# Mutating an antibody Fv against a Kribbella CdiI protein

The target is a CdiI immunity protein domain-containing protein from Kribbella.

Target sequence: MGPTDVVGEWEDFVESCTEGYLDDIYEFNNDLDIRALIERLLNDRNLARFQQMGWVRAQVSEVDEKYRAILRPEIDRPTRPWWEARLPRLAGAELAEEFRLRYGVEVEVVND

Starting Fv, numbered sequentially along each chain: VH: QVQLVQSGAEVKKPGASVKVSCKASGYTLTDYYMHWVRQAPGQGLEWIGEFFPKFSRINYNEKFKSKATMTVDTSTNTAYMELSSLRSEDTAVYYCASYVRLNPYSLESYWGQGTLVTVSS VL: DIQMTQSPSSLSASVGDRVTITCSASSSVSDIYWYQQKPGKAPKLLIYDASRLQSGVPSRFSGSGSGTDYTFTISSLQPEDIATYYCQQGNQRPQTFGQGTKVEIK

All structures and outcomes here are computed predictions, and none has been tested experimentally.

## H:Arg57 to Asn and L:Asn91 to Gln

The first variant mutates both the heavy (H:) and light (L:) chains; residues without a prefix belong to the target. H:Arg57 forms salt bridges with Asp24 and Glu94, while L:Asn91 only grazes Tyr26 and Arg102.

Computed binding goes down sharply, and the starting design remains the running best. The variant has no reliable placement on the target. Losing a positive charge between acidic residues is a plausible cause, although the light chain mutation may contribute.

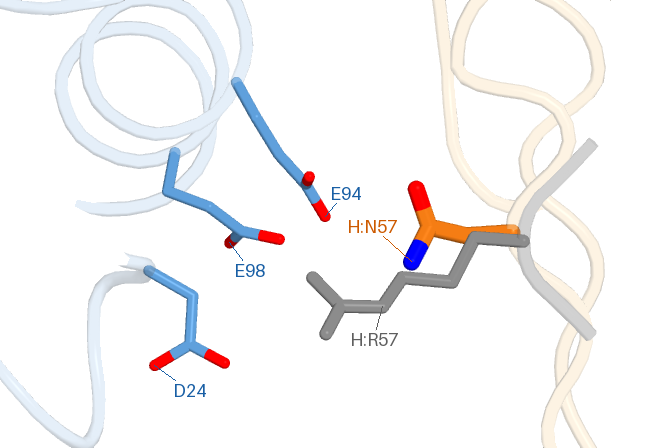
H:Arg57 to Asn, with the old side chain in gray, the new one in orange, and target residues Asp24, Glu94 and Glu98 in blue. The close-ups each come from a single predicted structure, whose polar contacts are dashed; the text counts only contacts that most of the models share.

## H:Tyr33 to His and L:Arg93 to Tyr

H:Tyr33, in CDR-H1, hydrogen bonds to Glu98 and rests against it and Leu101. L:Arg93, in CDR-L3, lies near the similarly charged Arg102.

This variant is expected to be a much weaker binder, and its contacts are too uncertain to describe. Any relief of charge repulsion appears insufficient, perhaps because the polar histidine suits Leu101 poorly or because L:Arg93 has some other value.

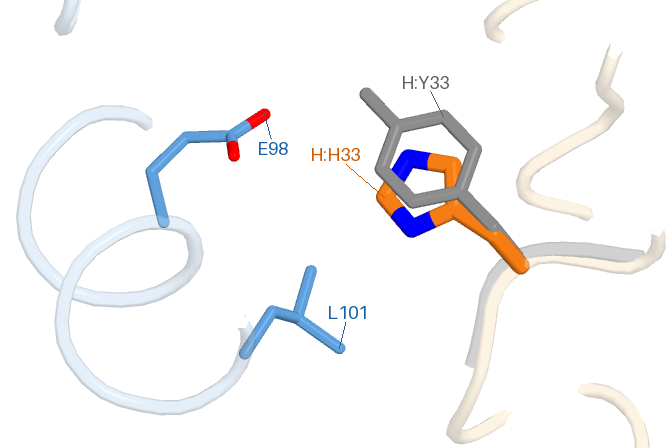
H:Tyr33 to His, beside Glu98 and Leu101.

## H:Arg57 to Asp and H:Arg101 to Asp

Both mutations reverse a charge. H:Arg57 pairs with Asp24 and Glu94, while H:Arg101, in CDR-H3, hydrogen bonds to the Arg102 backbone and lies along Arg102, Tyr103 and Gly104.

Computed binding falls steeply, leaving no well-defined complex. Aspartate at H:57 would probably repel the target's acids, and at H:101 its side chain could not donate a hydrogen bond to a backbone carbonyl. Either might explain the loss.

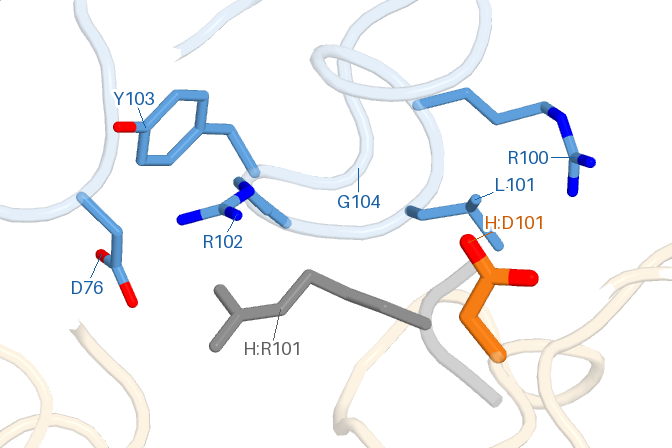
H:Arg101 to Asp, with Asp76 and the stretch from Arg100 through Gly104.

## H:Lys54 to Tyr and L:Arg93 to Trp

Aromatic rings replace positive side chains. H:Lys54, in CDR-H2, lies against Glu97 and forms a salt bridge with it, and L:Arg93 sits close to Arg102.

The prediction is a far weaker binder with no dependable orientation. The lost pairing with Glu97 may be responsible, or L:93 may tolerate aromatic rings poorly, which would also fit the earlier tyrosine variant.

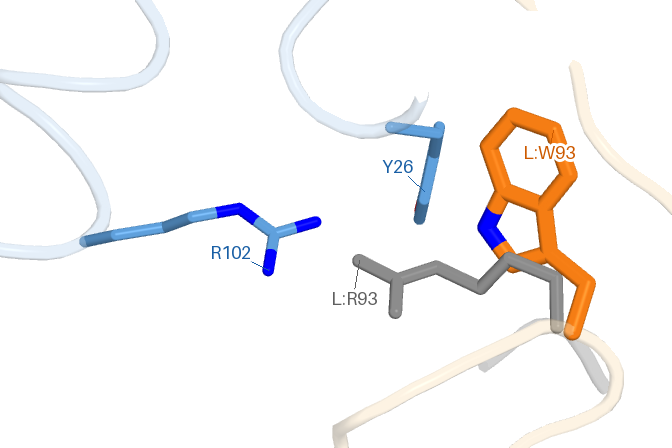
L:Arg93 to Trp, near Tyr26 and Arg102.

## H:Asp31 to Ser and H:Pro104 to Tyr

H:Asp31, in CDR-H1, uses its backbone to hydrogen bond to Arg100. H:Pro104, in CDR-H3, rests on the target's Gly104.

Computed binding goes up greatly, and both mutations enter the running best. H:Ser31 just brushes Glu97, and H:Tyr104 keeps the contact with Gly104. H:Arg101 trades its packing against Arg102 and Tyr103 for hydrogen bonds to the backbones of Arg100 and Leu101, while L:Asp49 settles against Tyr103. Removing the rigid proline may let CDR-H3 fit better, but the contacts do not show which mutation matters more.

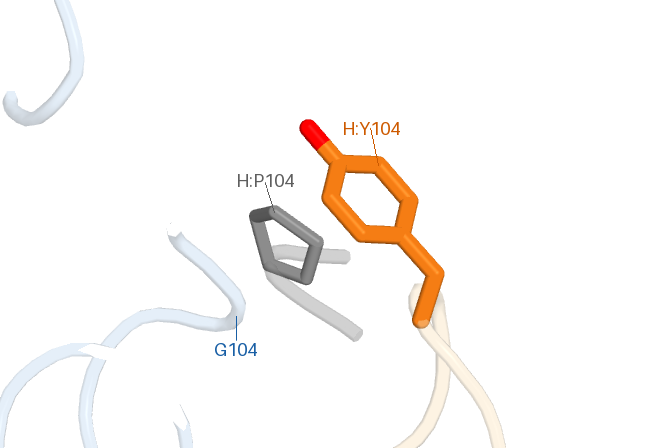
H:Pro104 to Tyr, next to the target's Gly104.

## L:Tyr33 to Trp

L:Tyr33, in CDR-L1, makes only glancing contact with Arg102.

Enlarging this ring is expected to give a much weaker binder, so the mutation is dropped. The tryptophan finds no consistent partner, and the Fv shifts on the target. Some heavy chain contacts form, but H:Arg101 loses its hydrogen bonds to Arg100 and Leu101, and L:Ser30 loses its bond to Arg77. The indole probably does not fit, suggesting that a residue with little direct contact can still govern how the partners meet.

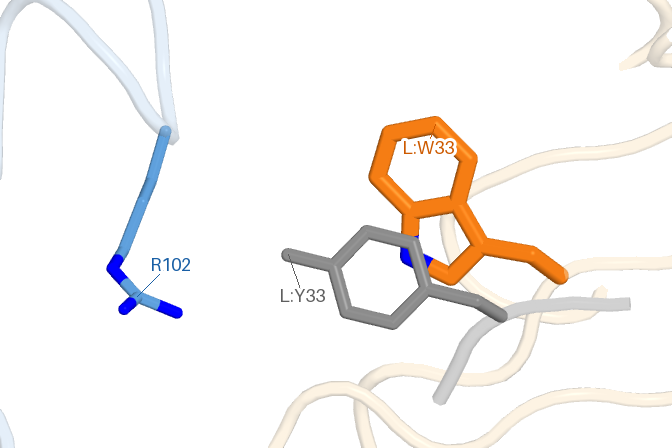
L:Tyr33 to Trp, shown with Arg102.

## H:Arg101 to Ser and L:Ser30 to His

In the running best, H:Arg101 hydrogen bonds to the backbones of Arg100, Leu101 and Arg102 and touches Gly104. L:Ser30, in CDR-L1, bonds to Arg77 and lies against Arg80.

Computed binding drops a long way, and no convincing complex emerges. Serine is probably too short to reach the carbonyls at the end of this target helix, though histidine might also crowd the arginines near L:30.

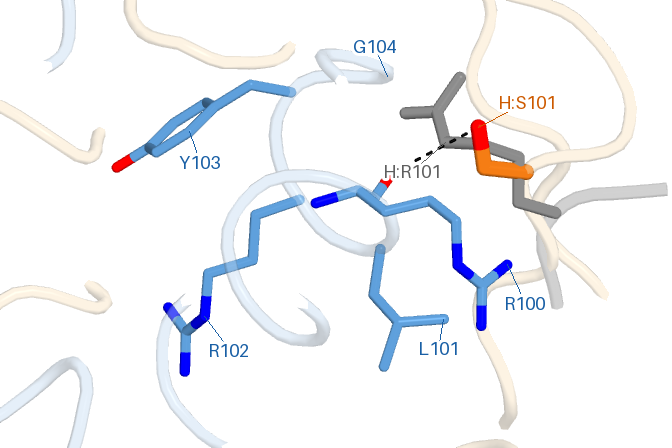
H:Arg101 to Ser, alongside target residues Arg100 through Gly104.

## L:Gly90 to Glu

L:Gly90, in CDR-L3, hydrogen bonds to Arg102 through its backbone.

With glutamate here, computed binding goes down markedly. The new side chain does form a salt bridge with Arg102, but other contacts rearrange: H:Glu50 leaves Tyr26, and H:Arg101 releases Arg100 and Leu101. The position may need glycine's small size or backbone freedom more than it needs a matching charge.

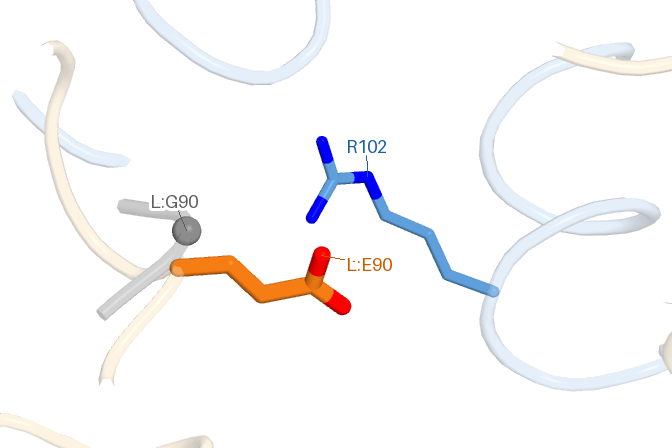
L:Gly90 to Glu, shown with Arg102.

## H:Phe52 to Met and L:Asp49 to Glu

H:Phe52, in CDR-H2, covers Glu97 and Leu101. L:Asp49, in CDR-L2, forms a salt bridge with Arg77 and touches Tyr103.

The variant is expected to be a weaker binder and is set aside. H:Met52 scarcely reaches Leu101, and L:Glu49 only skims Arg77, Arg80, Arg102 and Tyr103. Gains elsewhere, including a salt bridge from H:Glu50 to Arg102, do not compensate. Since the mutations preserve hydrophobicity and charge respectively, shape and length seem to matter at one or both sites.

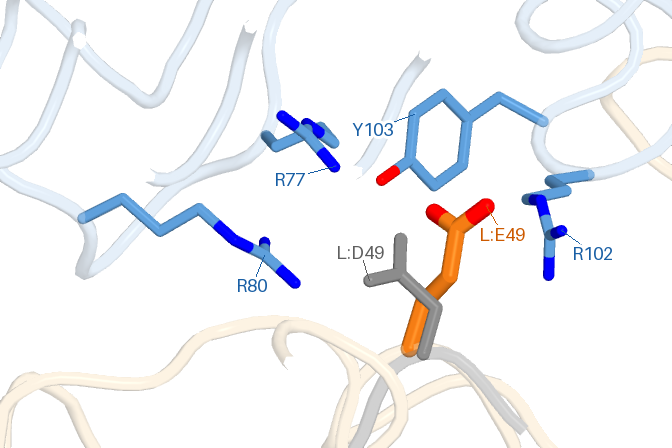
L:Asp49 to Glu, among Arg77, Arg80, Arg102 and Tyr103.

## L:Gln92 to His

L:Gln92, in CDR-L3, has only a faint contact with Tyr26.

Computed binding goes up, and the histidine joins the running best. It rests against Asn29 and hydrogen bonds to Asn30 and Asp33. An imidazole ring can pack while donating and accepting hydrogen bonds, which likely suits this polar helix face.

Elsewhere, H:Glu50 pairs with Arg102, H:Tyr33 moves its packing from Glu98 to Arg102, and H:Asn59 meets Tyr26. H:Arg101 again loses its bonds to Arg100 and Leu101, so that loss alone is unlikely to explain the earlier setbacks.

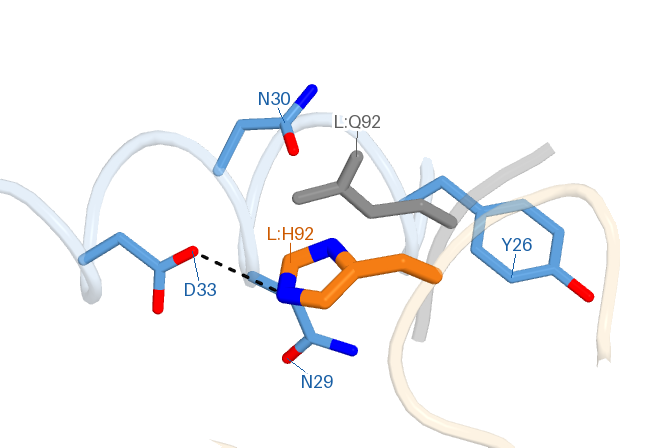
L:Gln92 to His, with Tyr26, Asn29, Asn30 and Asp33.

## H:Asn59 to Phe and L:Ala50 to His

H:Asn59, in CDR-H2, sits against Tyr26, and L:Ala50, in CDR-L2, against Thr79.

Computed binding is essentially unchanged, and neither mutation is kept. L:His50 hydrogen bonds to Thr79 and leans on Arg80, but H:Phe59 makes no lasting contact, and the salt bridge between H:Glu50 and Arg102 disappears. The gains and losses may simply cancel.

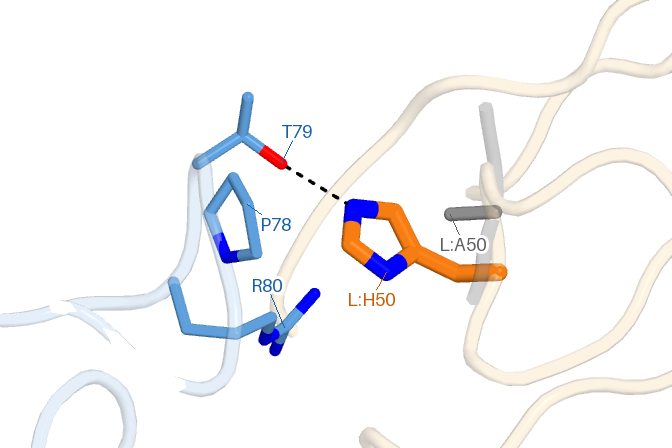
L:Ala50 to His, beside Pro78, Thr79 and Arg80.

## H:Phe55 to Ile and H:Asn59 to Asp

Both positions are in CDR-H2. H:Phe55 spreads across Ala93, Glu94 and Glu97, while H:Asn59 touches Tyr26.

A much weaker binder is expected, and its position on the target is unresolved. Branched isoleucine may cover the helix less well than a flat ring, and aspartate adds negative charge to a loop that faces an acidic surface. The two effects cannot be separated here.

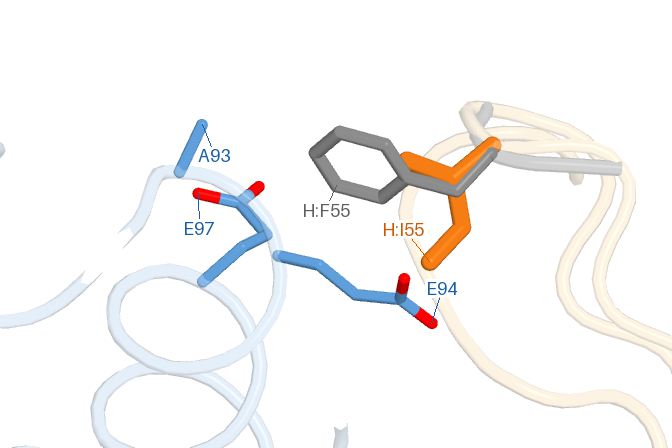
H:Phe55 to Ile, with Ala93, Glu94 and Glu97.

## H:Phe55 to Trp and H:Arg57 to Tyr

This variant enlarges the ring that lies on Ala93, Glu94 and Glu97, and replaces the arginine paired with Asp24 and Glu94.

Computed binding goes down by a wide margin, with no trustworthy structure for the complex. Tyrosine cannot supply the salt bridges, which fits the other variants lacking H:Arg57. Whether tryptophan alone would be tolerated remains open.

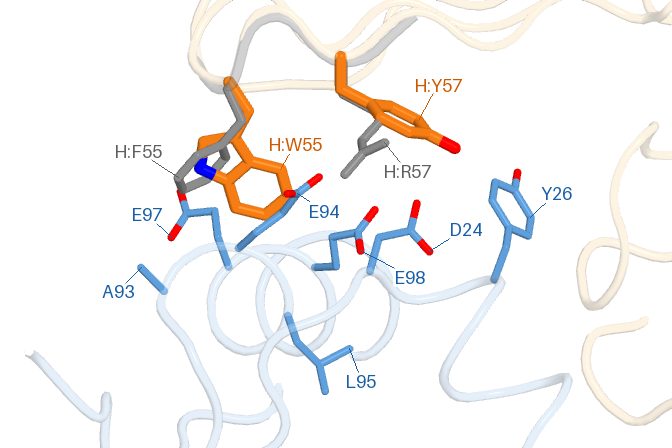
H:Phe55 to Trp and H:Arg57 to Tyr, with target residues including Asp24, Ala93, Glu94 and Glu97.

## H:Arg57 to Asn and L:Asp49 to Met

H:Arg57 bridges Asp24 and Glu94, and in the running best L:Asp49 now pairs with Arg80.

Neutralizing both lowers computed binding severely, and the Fv finds no clear site. Asparagine at H:57 has now fared poorly alongside two different mutations. This points toward the missing arginine, although losing the charge opposite Arg80 could add to the cost.

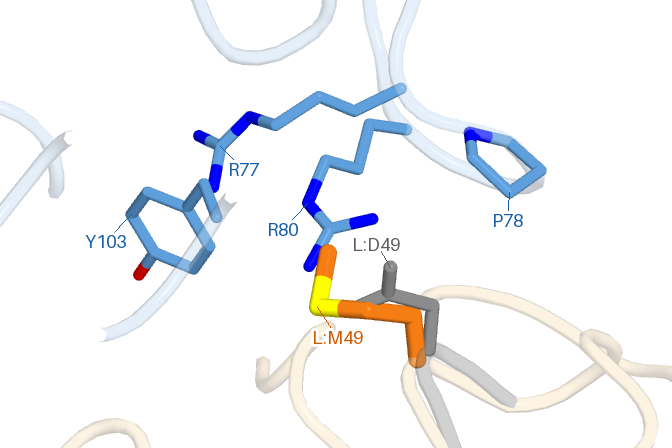
L:Asp49 to Met, near Arg77, Pro78, Arg80 and Tyr103.

## H:Tyr33 to Ile and H:Ser56 to Gly

H:Tyr33 hydrogen bonds to Glu98 and lies against Leu101 and Arg102. H:Ser56, in CDR-H2, has no regular contact with the target.

The variant is expected to be a stronger binder and becomes the running best. H:Ile33 gives up the hydrogen bond but keeps the packing, and H:Gly56 still makes no stable contact. Nearby, H:Phe52 reaches Glu98 and H:Arg57 gains a salt bridge with Asp23, although H:Glu50 comes close to the like-charged Glu98. A compact nonpolar side chain may let the helix sit closer, or glycine may help CDR-H2 adjust; either mutation could be responsible.

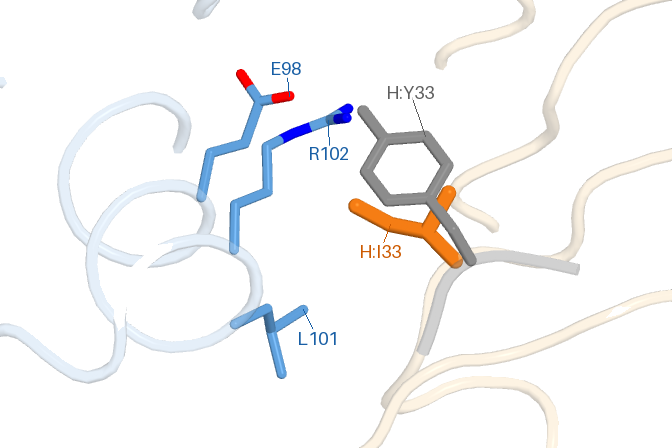
H:Tyr33 to Ile, with Glu98, Leu101 and Arg102.

## The mutations carried forward

The best design overall combines H:Asp31 to Ser, H:Tyr33 to Ile, H:Ser56 to Gly, H:Pro104 to Tyr and L:Gln92 to His. It is expected to be a much stronger binder than the starting Fv, and its interface is predicted with confidence.

Final sequence: VH: QVQLVQSGAEVKKPGASVKVSCKASGYTLTSYIMHWVRQAPGQGLEWIGEFFPKFGRINYNEKFKSKATMTVDTSTNTAYMELSSLRSEDTAVYYCASYVRLNYYSLESYWGQGTLVTVSS VL: DIQMTQSPSSLSASVGDRVTITCSASSSVSDIYWYQQKPGKAPKLLIYDASRLQSGVPSRFSGSGSGTDYTFTISSLQPEDIATYYCQQGNHRPQTFGQGTKVEIK

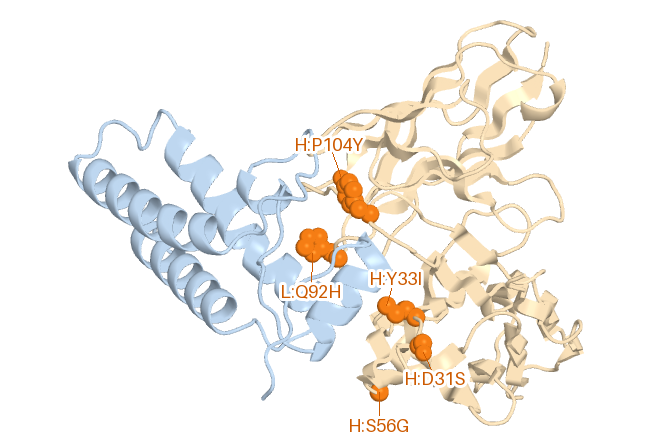
The final complex, with the target in pale blue, the binder in pale orange and the side chains that differ from the start as orange spheres.

## What this target wants from a binder

The predictions favor positive side chains in CDR-H2, with H:Arg57 facing Asp23, Asp24 and Glu94, and H:Lys54 facing Glu97. Beside them, the rings of H:Tyr32, H:Phe52 and H:Phe55 and the nonpolar H:Ile33 cover the helix from Ala93 through Arg102. In CDR-H3, a long hydrogen bond donor, H:Arg101, meets the backbone at that helix's end, while H:Tyr104 lies against Ile75 and Arg77. These preferences rest on modelled contacts and paired mutations, so individual contributions are uncertain.

In the light chain, the predictions favor short acidic residues, L:Asp31 and L:Asp49, opposite Arg77 and Arg80. Histidine at L:92, engaging Asn29, Asn30 and Asp33, is the only gain traced to a single mutation. Nearby, L:Arg93 pairs with Glu27, and H:Glu50 links Tyr26 and Arg102.

The predictions argue against removing the positive charges of CDR-H2, shortening H:Arg101, or adding bulk at L:33 and L:90, even to gain a salt bridge. They favor new contacts that leave the existing charge pairs and close fit intact.